Nanobody design against a DUF370 domain-containing protein from Eubacteriales

Target sequence: MFLHLGGDIMVNTRDVIAILDVESVLDSRHSRNFISKQEKEGSIIRITDEETRSFVITEKSEGRRKKKNSVRQIKVYYSPISASTLQKRADLLIRSFSHTSSTNKEQNINI

Starting nanobody: QVQLVESGGGSVQAGGSLRLSCAASGRTSSNAPMAWFRQAPGKERENVAVIVSPIRYTYYAESVKGRFTISRDNAKNTVYLQMNSLKPEDTAVYYCAAAGEGNPLAVDADDFAYWGQGTQVTVSS

The target site combines a helical region (including Val22, Glu23, Leu26, Arg29, Arg32, Ile35, Ser36 and Glu39), strands bearing Arg46, Phe55 and Tyr78, and a loop from Asp49 to Thr52. The nanobody's CDR2 reaches the loop, strands and nearby helix, while CDR3 lies along the helical region. Numbering is sequential along each chain, without an antibody scheme.

All structures and binding effects here are a model's plausible estimates, not measurements. Each round changes the nanobody that is best so far, called the reference.

Round 1. If the binder takes Pro104→Lys in CDR3, its complex is predicted to form less readily. Proline rests against target Ser36 and Glu39, whereas lysine keeps only Glu39 and forms no salt bridge with it. The charge apparently does not repay the lost packing, and proline stays.

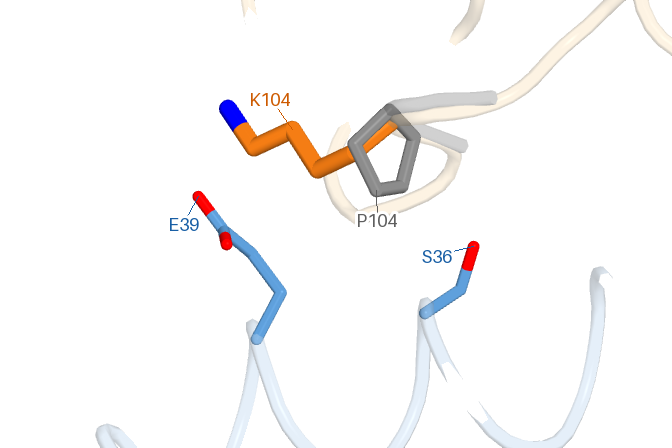
Pro104→Lys beside target Ser36 and Glu39, with the old side chain gray, the new one orange and target residues blue. Throughout, dashed lines are the polar contacts of just the one model drawn; some don't hold up in repeat predictions, and the text doesn't count them.

Round 2. Substitution Asp110→Ser in CDR3 is predicted to match the reference. Aspartate only grazes target Arg29, and serine hydrogen-bonds to it. The bond brings no evident benefit, so the change is not kept.

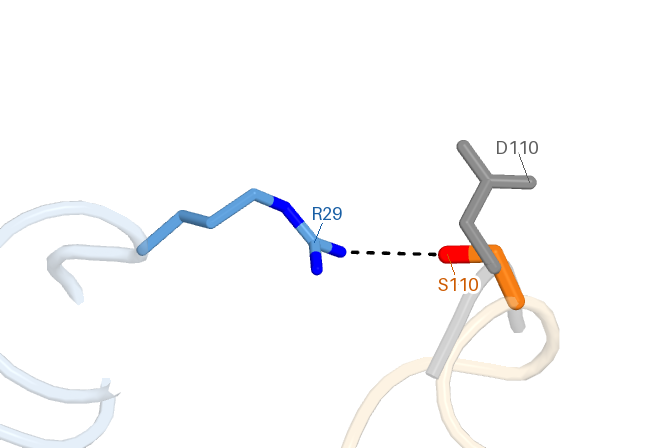
Asp110→Ser beside target Arg29.

Round 3. The call for Ser53→Glu/Pro54→Arg in CDR2 is that predicted binding is up. Serine and proline contribute little contact. Arg54 forms a salt bridge with target Glu39 and a backbone hydrogen bond with target Arg46, despite their like charges, while Glu53 brushes Arg46. These gains plausibly outweigh binder Ile55 losing touch with target Leu26. Both changes enter the reference.

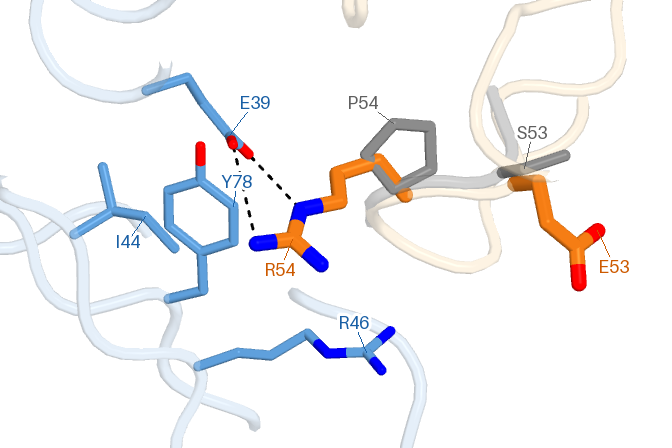
Ser53→Glu/Pro54→Arg with target Glu39, Ile44, Arg46 and Tyr78.

Round 4. With Ile55→Val/Asp108→Trp/Asp111→Trp, the complex is expected to form far less readily. The model cannot place this variant reliably. In the reference, Ile55 nestles against target Thr52, Phe55 and Tyr78, and both aspartates pair with target Arg29 and Arg32. Shortened packing, lost charge or added bulk could each be responsible, and the set is dropped.

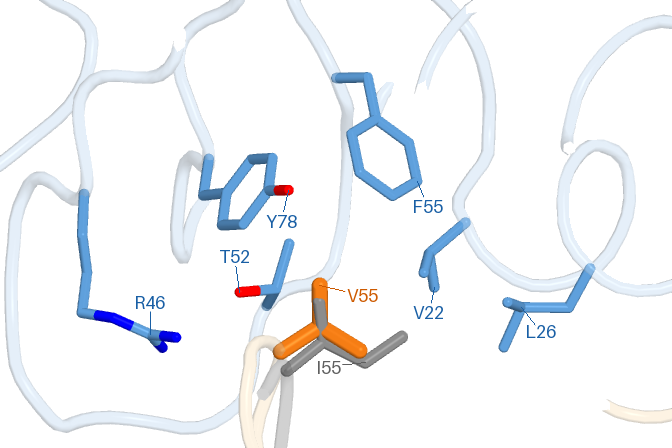
Ile55→Val among target Val22, Thr52, Phe55 and Tyr78.

Round 5. The set Pro104→Ile/Asp110→Asn is predicted to outperform the reference. Isoleucine retains proline's contacts with target Ser36 and Glu39 and adds a backbone hydrogen bond to Ser36. Binder Leu105 now reaches target Leu26, while position 110 still only skims Arg29. A nonpolar residue with a freer backbone may seat the loop better, though neither change is tested alone. Both are carried forward.

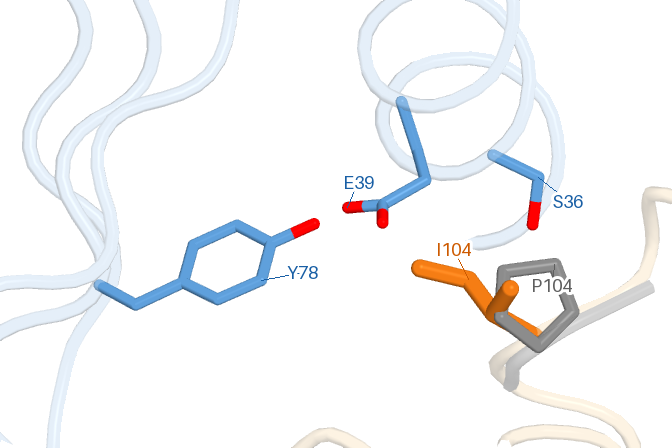
Pro104→Ile with target Ser36, Glu39 and Tyr78.

Round 6. For Val107→Lys/Asp111→Tyr, predicted binding is sharply down. No dependable bound arrangement emerges. Val107 had leaned on target Arg32, and Asp111 had paired with Arg29 and Arg32. Adding a positive charge while removing a negative one probably suits this basic patch poorly. The reference stands.

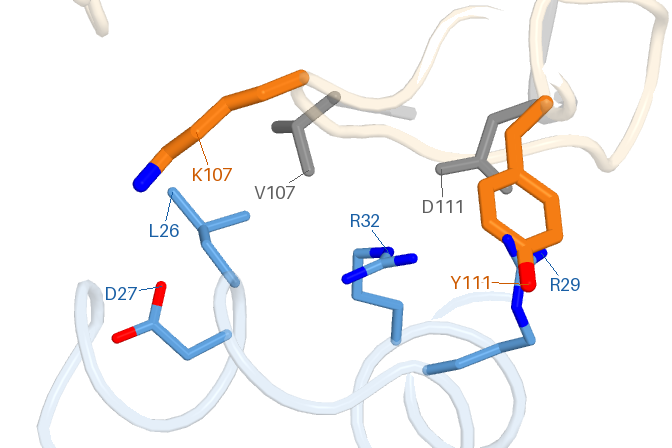
Val107→Lys/Asp111→Tyr overlaid on the earlier design's pose, near target Leu26, Arg29 and Arg32.

Round 7. If the binder takes Val52→Tyr in CDR2, the complex is predicted to form more readily. Valine makes no lasting target contact, but the longer aromatic side chain reaches Leu26, probably shielding its hydrophobic surface. Nearby contacts shift, and binder Leu105 gains a backbone hydrogen bond to target Arg32. Tyr52 joins the reference.

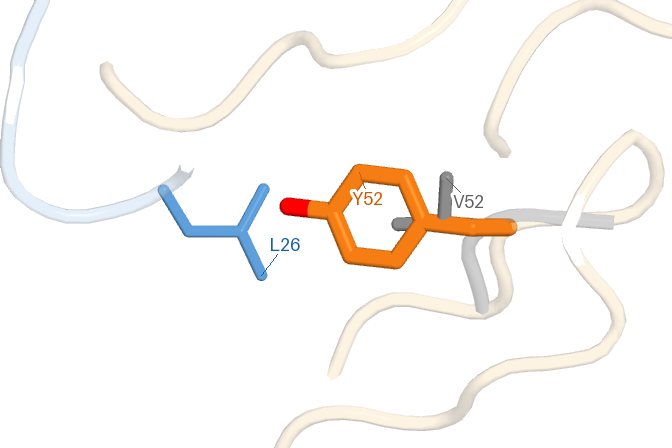
Val52→Tyr beside target Leu26.

Round 8. The set Asn103→Arg/Asn110→Ser/Asp111→Glu is predicted to stand level with the reference. Arg103 hydrogen-bonds to target Asn33, and Ser110 to Arg29, where the asparagines did little. Glu111 keeps the salt bridge to Arg32 but not Arg29, and binder Leu105 loses its backbone bond. Gains and losses may cancel, and nothing is kept.

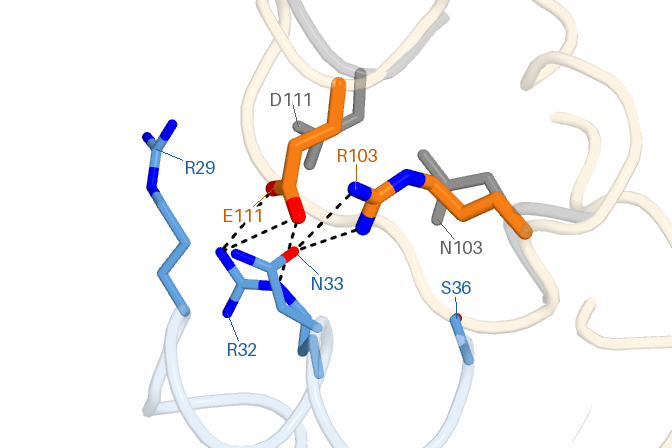
Asn103→Arg and Asp111→Glu with target Arg29, Arg32, Asn33 and Ser36.

Round 9. The call for Tyr52→Phe/Asp111→Val is that predicted binding is flat. Phenylalanine covers target Leu26 as tyrosine does, suggesting that the ring matters more than the hydroxyl. Valine gives up the salt bridges to target Arg29 and Arg32, so these appear dispensable at position 111. The reference is unchanged.

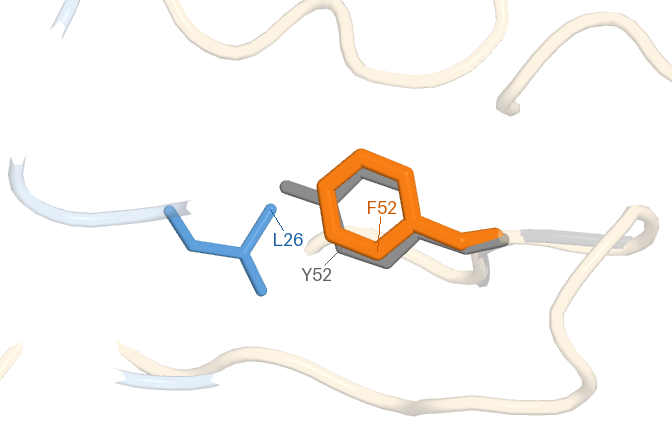
Tyr52→Phe beside target Leu26.

Round 10. With Tyr52→Gly/Arg54→Trp, the complex is expected to form much less readily. Glycine abandons target Leu26. Tryptophan lies against target Arg46 but forfeits the Glu39 salt bridge, and binder Ile55 loses its backbone pairing with target Thr52. Either change could be unsettling CDR2, and both are discarded.

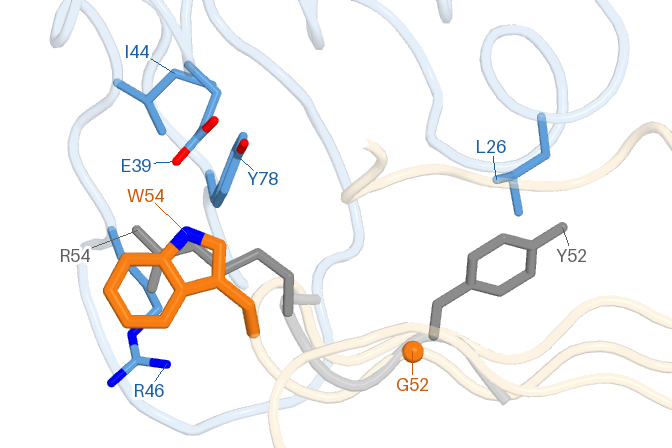
Tyr52→Gly/Arg54→Trp with target Leu26, Glu39, Arg46 and Tyr78.

Round 11. Substitution Ile55→Gln is predicted to fall far below the reference. Glutamine keeps isoleucine's contacts with target Thr52, Phe55 and Tyr78 and even adds hydrogen bonds, although binder Arg54 and Tyr57 lose bonds to target Arg46 and Glu23. Burying a polar amide in this largely hydrophobic pocket probably costs more than the new bonds return. Ile55 stays.

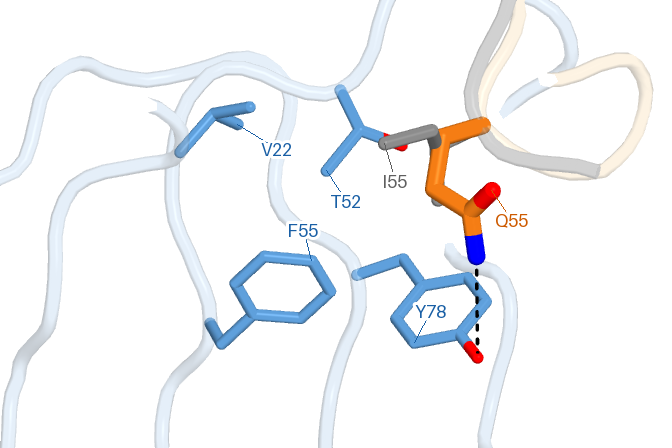
Ile55→Gln among target Val22, Thr52, Phe55 and Tyr78.

Round 12. For Tyr52→Ser/Asp108→Phe, predicted binding is steeply down. The model finds no convincing placement. The pair removes both the ring over target Leu26 and a carboxylate bridging target Arg29 and Arg32. Their separate costs are unknown, and neither change is kept.

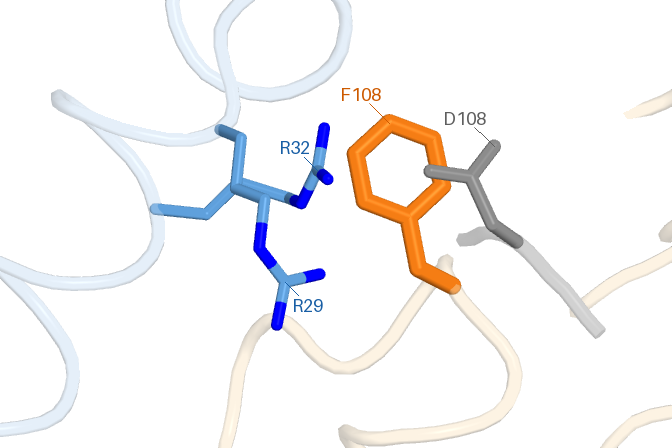
Asp108→Phe beside target Arg29 and Arg32.

Round 13. If the binder takes Ile55→Tyr/Val107→Ser/Asp111→Gly, the complex is predicted to form far less readily. Its geometry is too uncertain to read. Tyrosine may crowd the pocket by target Phe55, serine may lose valine's packing against target Leu26 and Arg32, and glycine cannot form salt bridges. The reference remains.

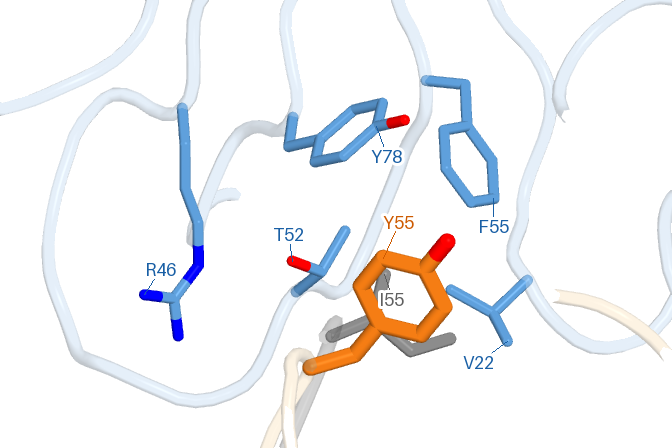
Ile55→Tyr overlaid on the earlier design's pose, near target Thr52, Phe55 and Tyr78.

Round 14. The set Leu105→Glu/Asp111→Tyr is predicted to underperform the reference by a wide margin. No trustworthy complex appears. Leu105 normally sits among target Leu26, Ile35 and Arg32, where a buried carboxylate would likely be costly. Tyr111, also present in round 6, may share the blame. Both are dropped.

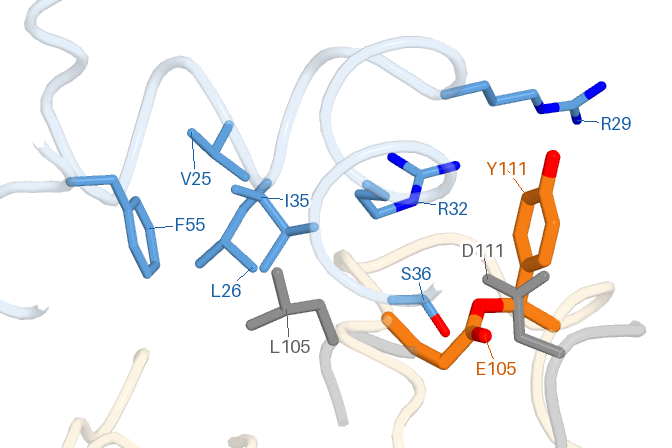
Leu105→Glu/Asp111→Tyr with target Leu26, Arg29, Arg32 and Ile35.

Round 15. The call for Arg54→Tyr/Gly102→Gln/Asp111→Thr is that predicted binding is far down. Tyr54 touches target Arg46 and Tyr78, and Gln102 reaches target Lys40, but the salt bridges from positions 54 and 111 disappear. Together with round 10, this hints that a ring at 54 is a poor substitute for charge, though neither round isolates it. The set is rejected.

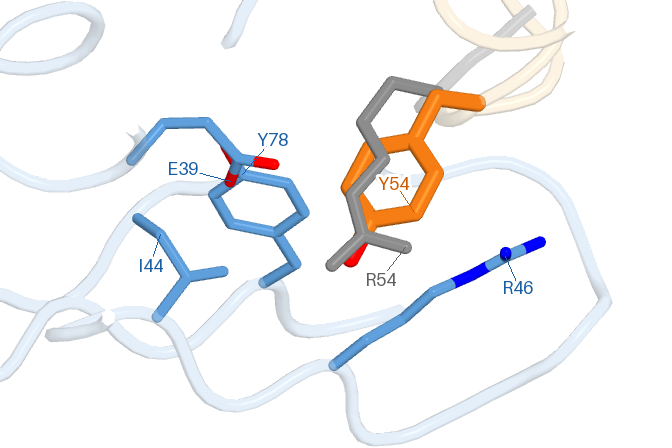
Arg54→Tyr with target Glu39, Ile44, Arg46 and Tyr78.

Round 16. With Thr28→Ile/Arg54→Glu/Asp111→Glu, the complex is predicted to form more readily. Arg54 had paired with target Glu39 while sitting near the like-charged Arg46. Glu54 reverses this, pairing with Arg46 near Glu39, and also hydrogen-bonds to target Tyr78. Binder Asn31 picks up a hydrogen bond to Glu39. Glu111 retains the bridge to target Arg32, and position 28 in CDR1 stays out of contact. The rearrangement around 54 is a plausible but unisolated cause, and all three changes are kept.

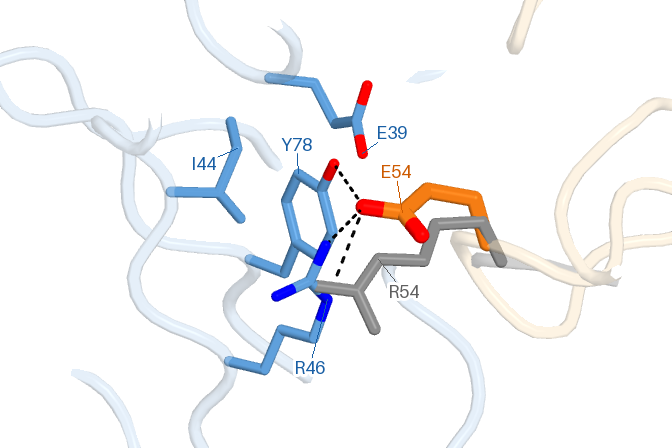
Arg54→Glu with target Glu39, Ile44, Arg46 and Tyr78.

The round 16 design is the best overall, with a confidently modelled interface and far better predicted binding than the start. It carries Thr28→Ile/Val52→Tyr/Ser53→Glu/Pro54→Glu/Pro104→Ile/Asp110→Asn/Asp111→Glu.

Final nanobody: QVQLVESGGGSVQAGGSLRLSCAASGRISSNAPMAWFRQAPGKERENVAVIYEEIRYTYYAESVKGRFTISRDNAKNTVYLQMNSLKPEDTAVYYCAAAGEGNILAVDANEFAYWGQGTQVTVSS

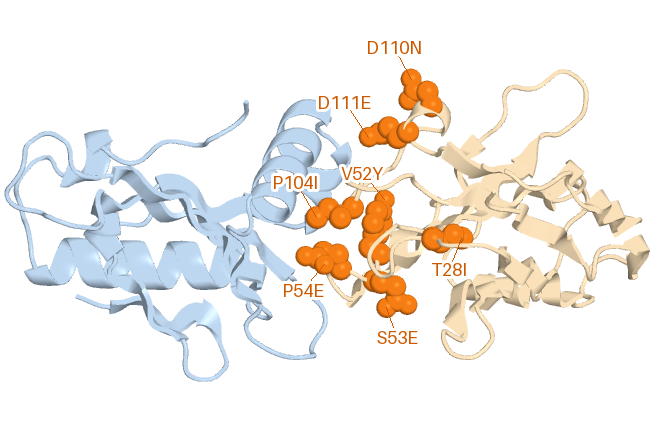
The whole final complex, with the target pale blue, the binder pale orange and side chains that differ from the start as orange spheres.

For this target, the predictions favor a hydrophobic center flanked by matched charges. In CDR2, that means an aromatic ring at 52 over target Leu26, isoleucine at 55 against target Phe55 and Tyr78, and a charged residue at 54, with the best design using glutamate toward target Arg46. Binder Arg56 and Tyr57, never varied, hold the target's Asp49 loop and Glu23.

In CDR3, the predictions favor nonpolar residues at 104, 105 and 107 along the helices and aspartate at 108 facing target Arg29 and Arg32, although the evidence for 105, 107 and 108 comes only from combined changes. Position 110 tolerates several small polar residues, and 111 accepts aspartate, glutamate or valine.

The clearest things to avoid are glutamine at 55 and lysine at 104. Tiny side chains at 52, charges at 105 or 107, and aromatics at 54, 108 or 111 are also suspect. Extra hydrogen bonds alone do not reliably improve predicted binding.